Side-chain changes in a nanobody against an ACB domain

The target is an acyl-CoA-binding (ACB) domain-containing protein. Its binding site lies across helices, where nonpolar and aromatic side chains sit among several lysines. Every structure and effect on binding described here is computed, not measured.

Target sequence: MSKADFDQAAADVKNLSKKPSDDELLKLYGLFKQATVGENNTSKPGMLDLKGKAKWEAWNKNKGTSQGDAQQQYINFVRQLQS

Starting nanobody: QVQLVETGGGLVQPGGSLRLSCTASGFNLGIYDMRWVRQAPGKGLEWLSGIEANDGSTTYADSVKGRFTISRDNAKNTLYLQMNSLQPDDTAVYFCAALDPVSAFMGTDLSDLDYWGQGTQVTVSS

Computed backbone of the complex, before any changes:
Amino acid sequence: MSKADFDQAAADVKNLSKKPSDDELLKLYGLFKQATVGENNTSKPGMLDLKGKAKWEAWNKNKGTSQGDAQQQYINFVRQLQS
Amino acid sequence: QVQLVETGGGLVQPGGSLRLSCTASGFNLGIYDMRWVRQAPGKGLEWLSGIEANDGSTTYADSVKGRFTISRDNAKNTLYLQMNSLQPDDTAVYFCAALDPVSAFMGTDLSDLDYWGQGTQVTVSS
Repeated sequence: MSKADFDQAAADVKNLSKKPSDDELLKLYGLFKQATVGENNTSKPGMLDLKGKAKWEAWNKNKGTSQGDAQQQYINFVRQLQS
Repeated sequence: QVQLVETGGGLVQPGGSLRLSCTASGFNLGIYDMRWVRQAPGKGLEWLSGIEANDGSTTYADSVKGRFTISRDNAKNTLYLQMNSLQPDDTAVYFCAALDPVSAFMGTDLSDLDYWGQGTQVTVSS
């Protein structure tokens, strides 16, 4: 799988026929961050920042996954959401 | 390491023009929704313009429509803001910022922008 396929999937997520659930969006977000930045090495947000905490946790769930593997998982999940 | 760096600010006379550049490193600018935002002295952040990753469509705040033009060059990984007919109330620090395509579903306010540049000062004065 190429970087071009990942870039296409990232563009396609905005054209999904059904809006993903909140859990699906967090999964996509976490995979996207792992695929583009890599492992989460940032500090956990405070308890009052609920959105930031959820996004941080979704990214952190991918610890140990390589950027290439996260790219492939992102591609596969976007394709699932398209079907 | 993900980084956005703005350049092209400076001092310009009223009616003048400037072109701001924002170069991304560590990520592909073309997969992000990109935004230009400014902060005038003592004021809050003001959204100015955006360009969509998927189709390149552009949007503008009414305050700058017709005077400012957002564009990008994906080969150079660079976002641009052409600013024409500048006036003193355009004086501000100008930032570029990136919104990943998933965060657009979760929110579109300025607090949802993942990456910000350091800003470049634009001063419009005679």

Residues are numbered sequentially along each chain, not by an antibody scheme. Each variant makes substitutions in the running best, initially the starting nanobody, and is compared with it.

The first variant makes D100E and D114R in CDR3, the binder's third recognition loop. Asp100 rests against target Tyr29 and Phe32, and Asp114 forms a salt bridge with target Lys55. The predicted effect on binding is negative, and no reliable pose emerges. Arginine may repel the lysine, though the two substitutions cannot be separated.

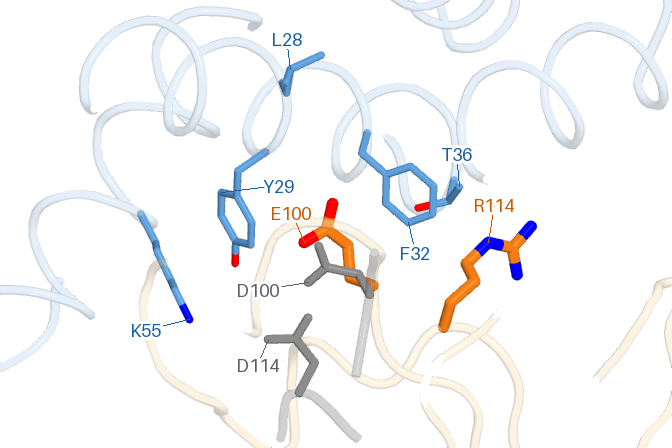
D100E and D114R near target Tyr29, Phe32 and Lys55, with old side chains gray, new ones orange and target residues blue. Throughout, dashed lines are the polar contacts of just the one model drawn; a bond that most other predictions lack is treated as absent in the text.

F105G removes a CDR3 ring that touches target Val13, Lys14, Lys19, Pro20 and Leu25. The nanobody is expected to bind worse, and its placement is uncertain. Glycine probably leaves this patch uncovered and makes the loop more flexible.

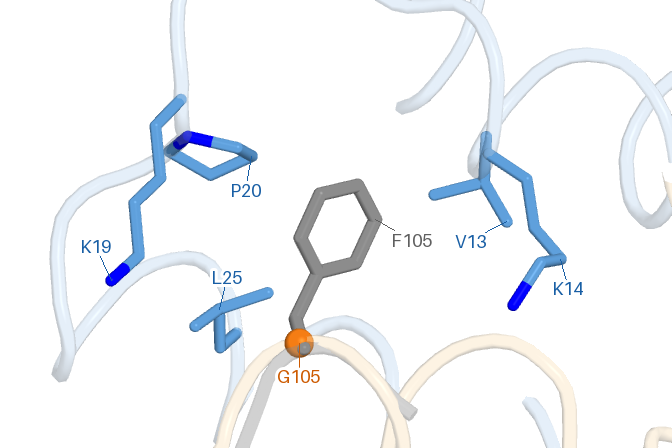
F105G beside target Val13, Lys14, Lys19, Pro20 and Leu25.

S103N replaces a CDR3 serine that hydrogen-bonds to target Lys55. This is predicted to disfavor binding, leaving no dependable pose. Asparagine can also form hydrogen bonds, but its longer reach may not suit the spacing.

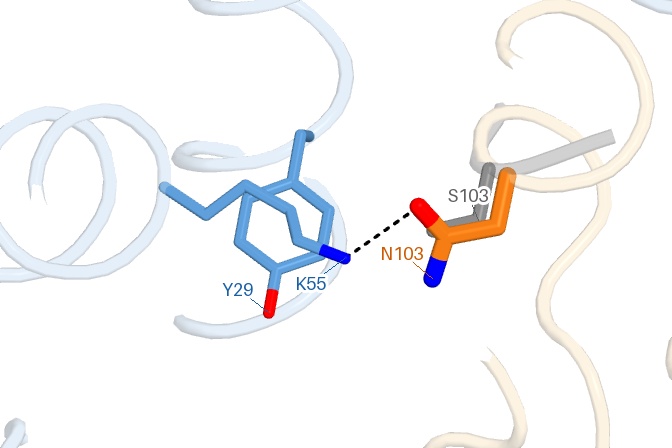
S103N near target Tyr29 and Lys55.

P101W, F105I and M106F come together in CDR3. Pro101 lies against target Ala10, Val13, Lys14 and Phe32, Phe105 covers its patch, and Met106 meets target Leu25, Tyr29 and Lys55. The modelled hold loosens, and the pose is unresolved. Tryptophan may be too bulky for the proline's space, but any of the three could contribute.

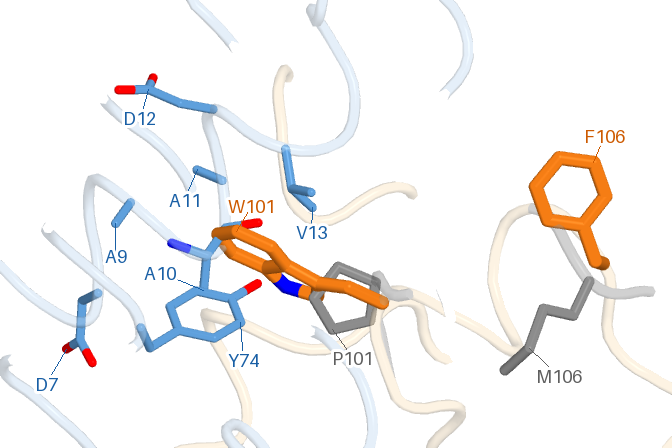
P101W and M106F laid onto the earlier pose, with target Ala10, Val13 and Tyr74.

I31N, E52Y and M106E span all three loops. Binder Ile31 touches target Ala10 and Phe32, Glu52 has no steady partner, and Met106 lies along target Leu25 and Tyr29. The computed effect is negative, with no clear placement. Putting polar groups at two nonpolar contacts is a plausible cause.

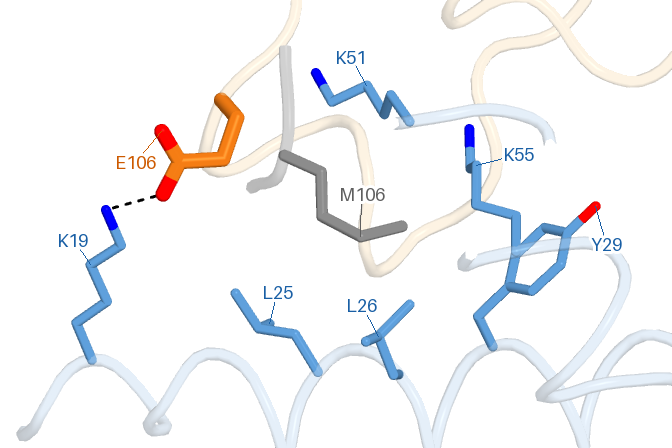
M106E near target Leu25, Tyr29, Lys51 and Lys55.

V102I and D114V alter a valine nestled against target Leu25, Leu28 and Tyr29, and the aspartate paired with target Lys55. The variant is predicted to bind about equally well and is not kept. Ile102 retains the valine's neighbors, Val114 meets target Phe32, and binder Asp112 takes up Lys55, while binder Ser103 loses its hydrogen bond. Gains and losses may cancel.

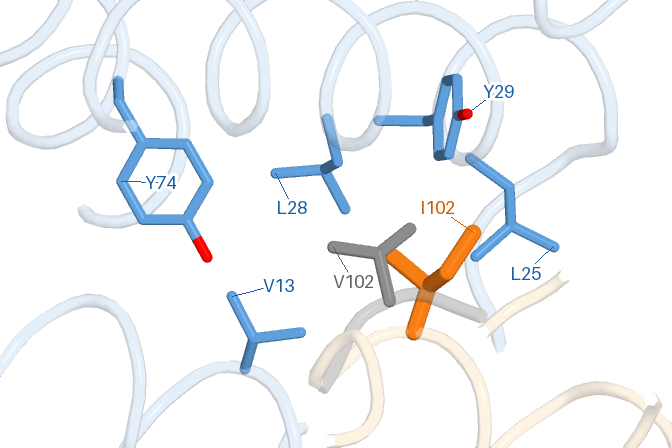
V102I among target Leu25, Leu28, Tyr29 and Tyr74.

F105E puts an acid in place of the ring lying between target Lys14 and Leu25. It is predicted to favor binding, and this variant becomes the running best. Glu105 touches only Lys14, and binder Val102 now reaches target Tyr74. Unlike glycine, glutamate keeps a substantial side chain, and its charge may suit the nearby lysines.

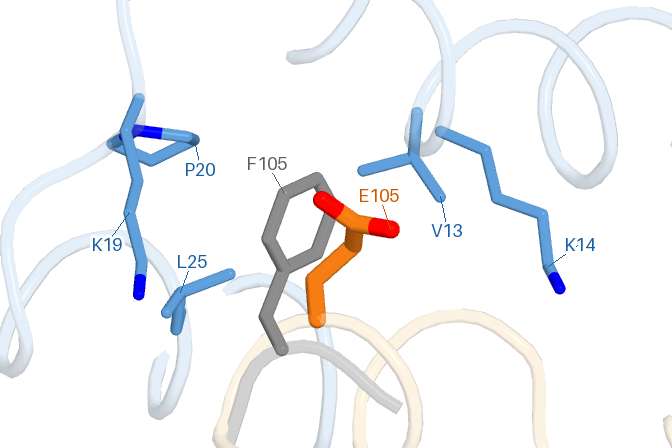
F105E beside target Val13, Lys14, Lys19 and Leu25.

A104V enlarges a CDR3 alanine that only grazes target Lys14. The predicted hold loosens sharply, and no trustworthy pose remains. So slight a contact hardly explains this, although a branched side chain might distort the loop.

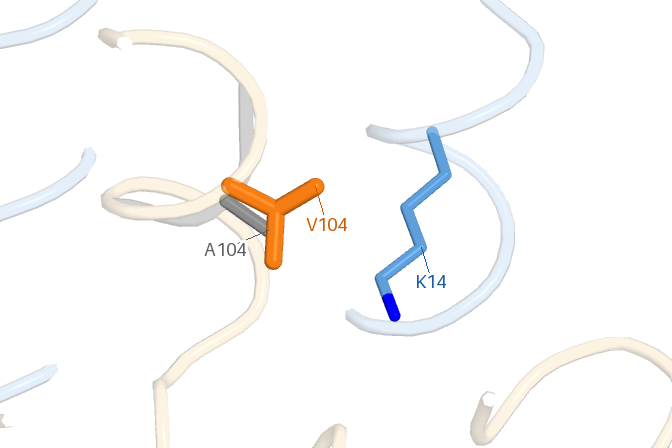
A104V next to target Lys14.

P101V and Y115W replace the proline against target Ala10, Lys14 and Phe32, and a CDR3 tyrosine hydrogen-bonded to target Lys33. Their computed effect is strongly negative, with the placement unsettled. The loop may need proline's rigidity, or tryptophan may not fit.

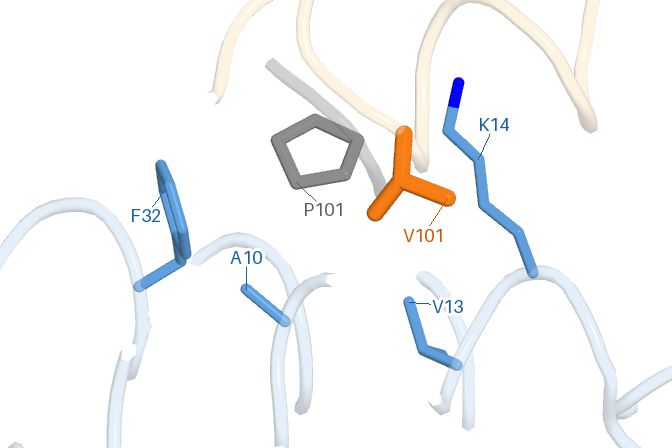
P101V among target Ala10, Val13, Lys14 and Phe32.

T108D changes a CDR3 threonine with no steady target contact, while Y115F removes the hydroxyl bonded to target Lys33. The nanobody is expected to bind better, and both substitutions are carried forward. Phe115 settles against target Val37, and binder Asp114 trades a hydrogen bond to target Tyr29 for a salt bridge with Lys33. Asp108 has no steady partner, though its charge may complement the lysine-rich site.

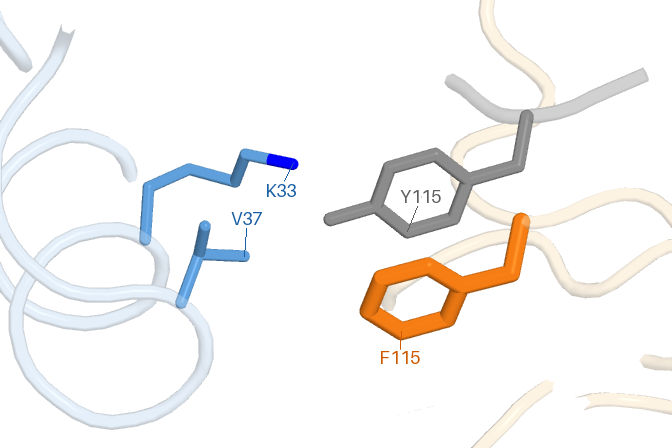
Y115F near target Lys33 and Val37.

D100A trims the aspartate against target Tyr29 and Phe32, and F115Y returns a hydroxyl to the ring on target Val37. Together they are predicted to disfavor binding strongly. Ala100 keeps both aromatic neighbors, and Tyr115 touches target Phe32 and Lys33 and hydrogen-bonds to Thr36. Elsewhere, binder Asn28 loses its hydrogen bond to target Asp7, and binder Glu52 loses a salt bridge it had acquired with target Lys14. The contacts alone do not explain so large a drop.

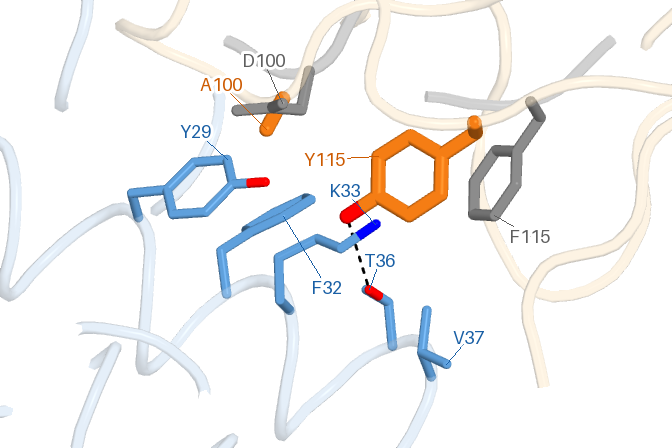
F115Y and D100A with target Tyr29, Phe32, Lys33, Thr36 and Val37.

Y32G, V102Y and E105Q change the CDR1 tyrosine on target Phe32, the valine among target Leu25, Leu28, Tyr29 and Tyr74, and the glutamate at target Lys14. The modelled hold loosens greatly, without a credible pose. Lost aromatic packing, crowding and lost charge are all possible causes.

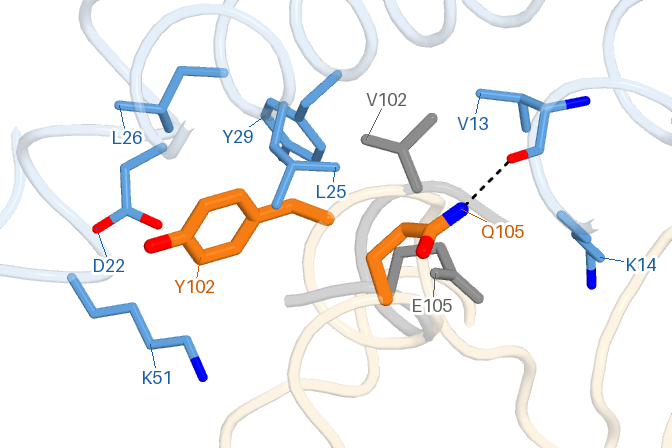
V102Y and E105Q near target Val13, Lys14, Leu25 and Tyr29.

F115Y alone adds the hydroxyl to the ring touching target Val37. The predicted effect is negative. Tyr115 merely brushes target Lys33, Thr36 and Val37, and binder Gly107 loses a backbone hydrogen bond to target Lys51, although binder Glu105 and Asp108 gain salt bridges. In this background phenylalanine seems to pack better, and extra charge pairs do not make up the difference.

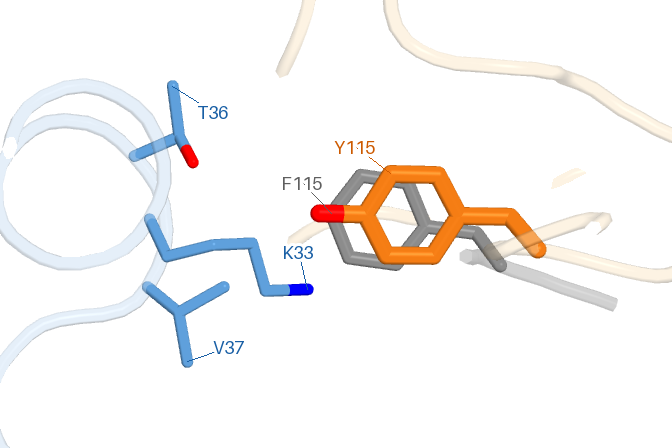
F115Y beside target Lys33, Thr36 and Val37.

A53W and N54V in CDR2 join A104E in CDR3. Asn54 rests on target Lys14, which both alanines only skim. The nanobody is expected to bind far worse and cannot be placed reliably. Added bulk around this lysine may outweigh any attraction from the new acid.

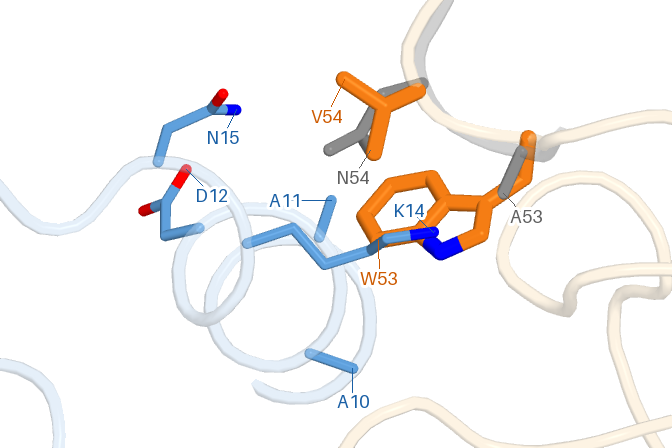
N54V and A53W laid onto the earlier pose, near target Ala11, Lys14 and Asn15.

I31V, A104I and D114V alter the isoleucine on target Asp7, Ala10 and Phe32, the alanine near target Lys14, and the aspartate paired with target Lys33. The combination is predicted to disfavor binding. The pose shifts: Val31 meets target Ala10 and Ala11, Val114 meets target Phe32, and Ile104 finds no steady partner. The lost salt bridge or the branching at binder position 104 may contribute.

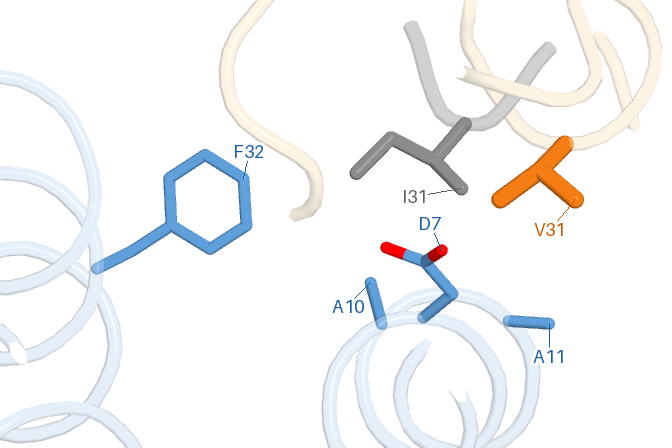
I31V near target Asp7, Ala10, Ala11 and Phe32.

D100A, E105L and F115Y replace the aspartate on target Tyr29 and Phe32, the glutamate at target Lys14, and the phenylalanine on target Val37. The predicted hold tightens, and all three enter the running best. Ala100 touches target Phe32, Leu105 lies against target Val13 and Leu25, and Tyr115 hydrogen-bonds to target Thr36. Because D100A with F115Y fared far worse, E105L makes the difference in this background. Leucine probably covers nonpolar surface that glutamate leaves open, and may fit more easily than the original phenylalanine.

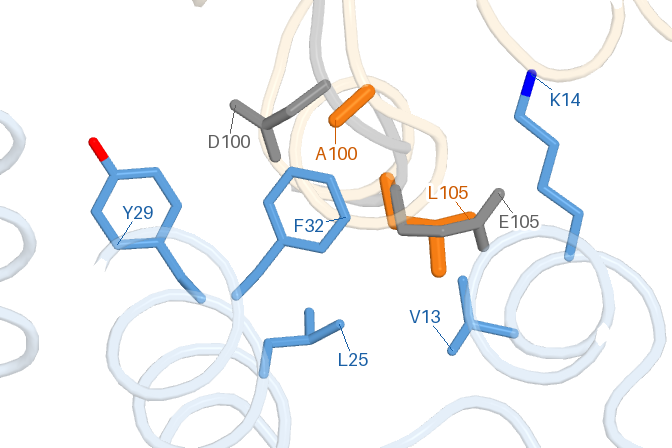
E105L and D100A with target Val13, Lys14, Leu25, Tyr29 and Phe32.

This variant is the overall best, differing from the start by D100A, F105L and T108D. It is predicted to bind far better than the start, with moderate confidence in its modelled interface.

Final nanobody: QVQLVETGGGLVQPGGSLRLSCTASGFNLGIYDMRWVRQAPGKGLEWLSGIEANDGSTTYADSVKGRFTISRDNAKNTLYLQMNSLQPDDTAVYFCAALAPVSALMGDDLSDLDYWGQGTQVTVSS

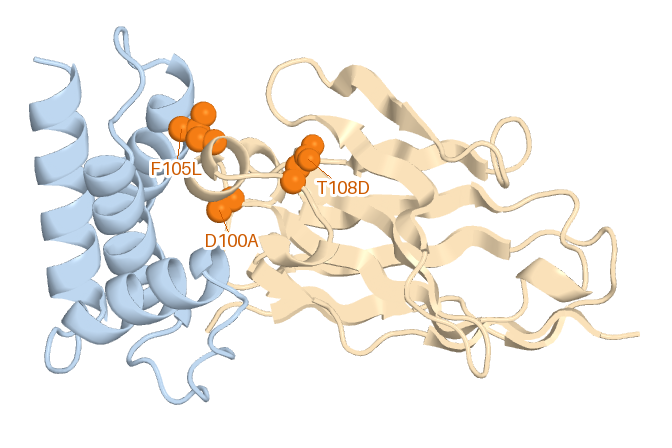
The final complex, with the target pale blue, the binder pale orange and side chains that differ from the start as orange spheres.

The predictions favor a largely nonpolar CDR3 at the center of this site. Binder Pro101 covers target Ala10 and Lys14, Val102 fits against target Leu28, Tyr29 and Phe32, and Met106 lies along target Leu25, Leu26 and Tyr29, with support from Ile31 and Tyr32 in CDR1. Around this core, acids meet lysines: binder Asp33 pairs with target Lys14, and binder Asp112 with target Lys51 and Lys55.

Other preferences depend on context. At binder position 105, glutamate is favored over phenylalanine, and leucine over glutamate when Ala100 and Tyr115 are present. With Asp100 and Glu105, position 115 prefers phenylalanine to tyrosine. The predictions argue against glycine at binder position 105, asparagine at 103 and valine at 104. Large aromatics at 53, 101 or 102 and arginine at 114 also look risky, though that evidence comes only from combined substitutions.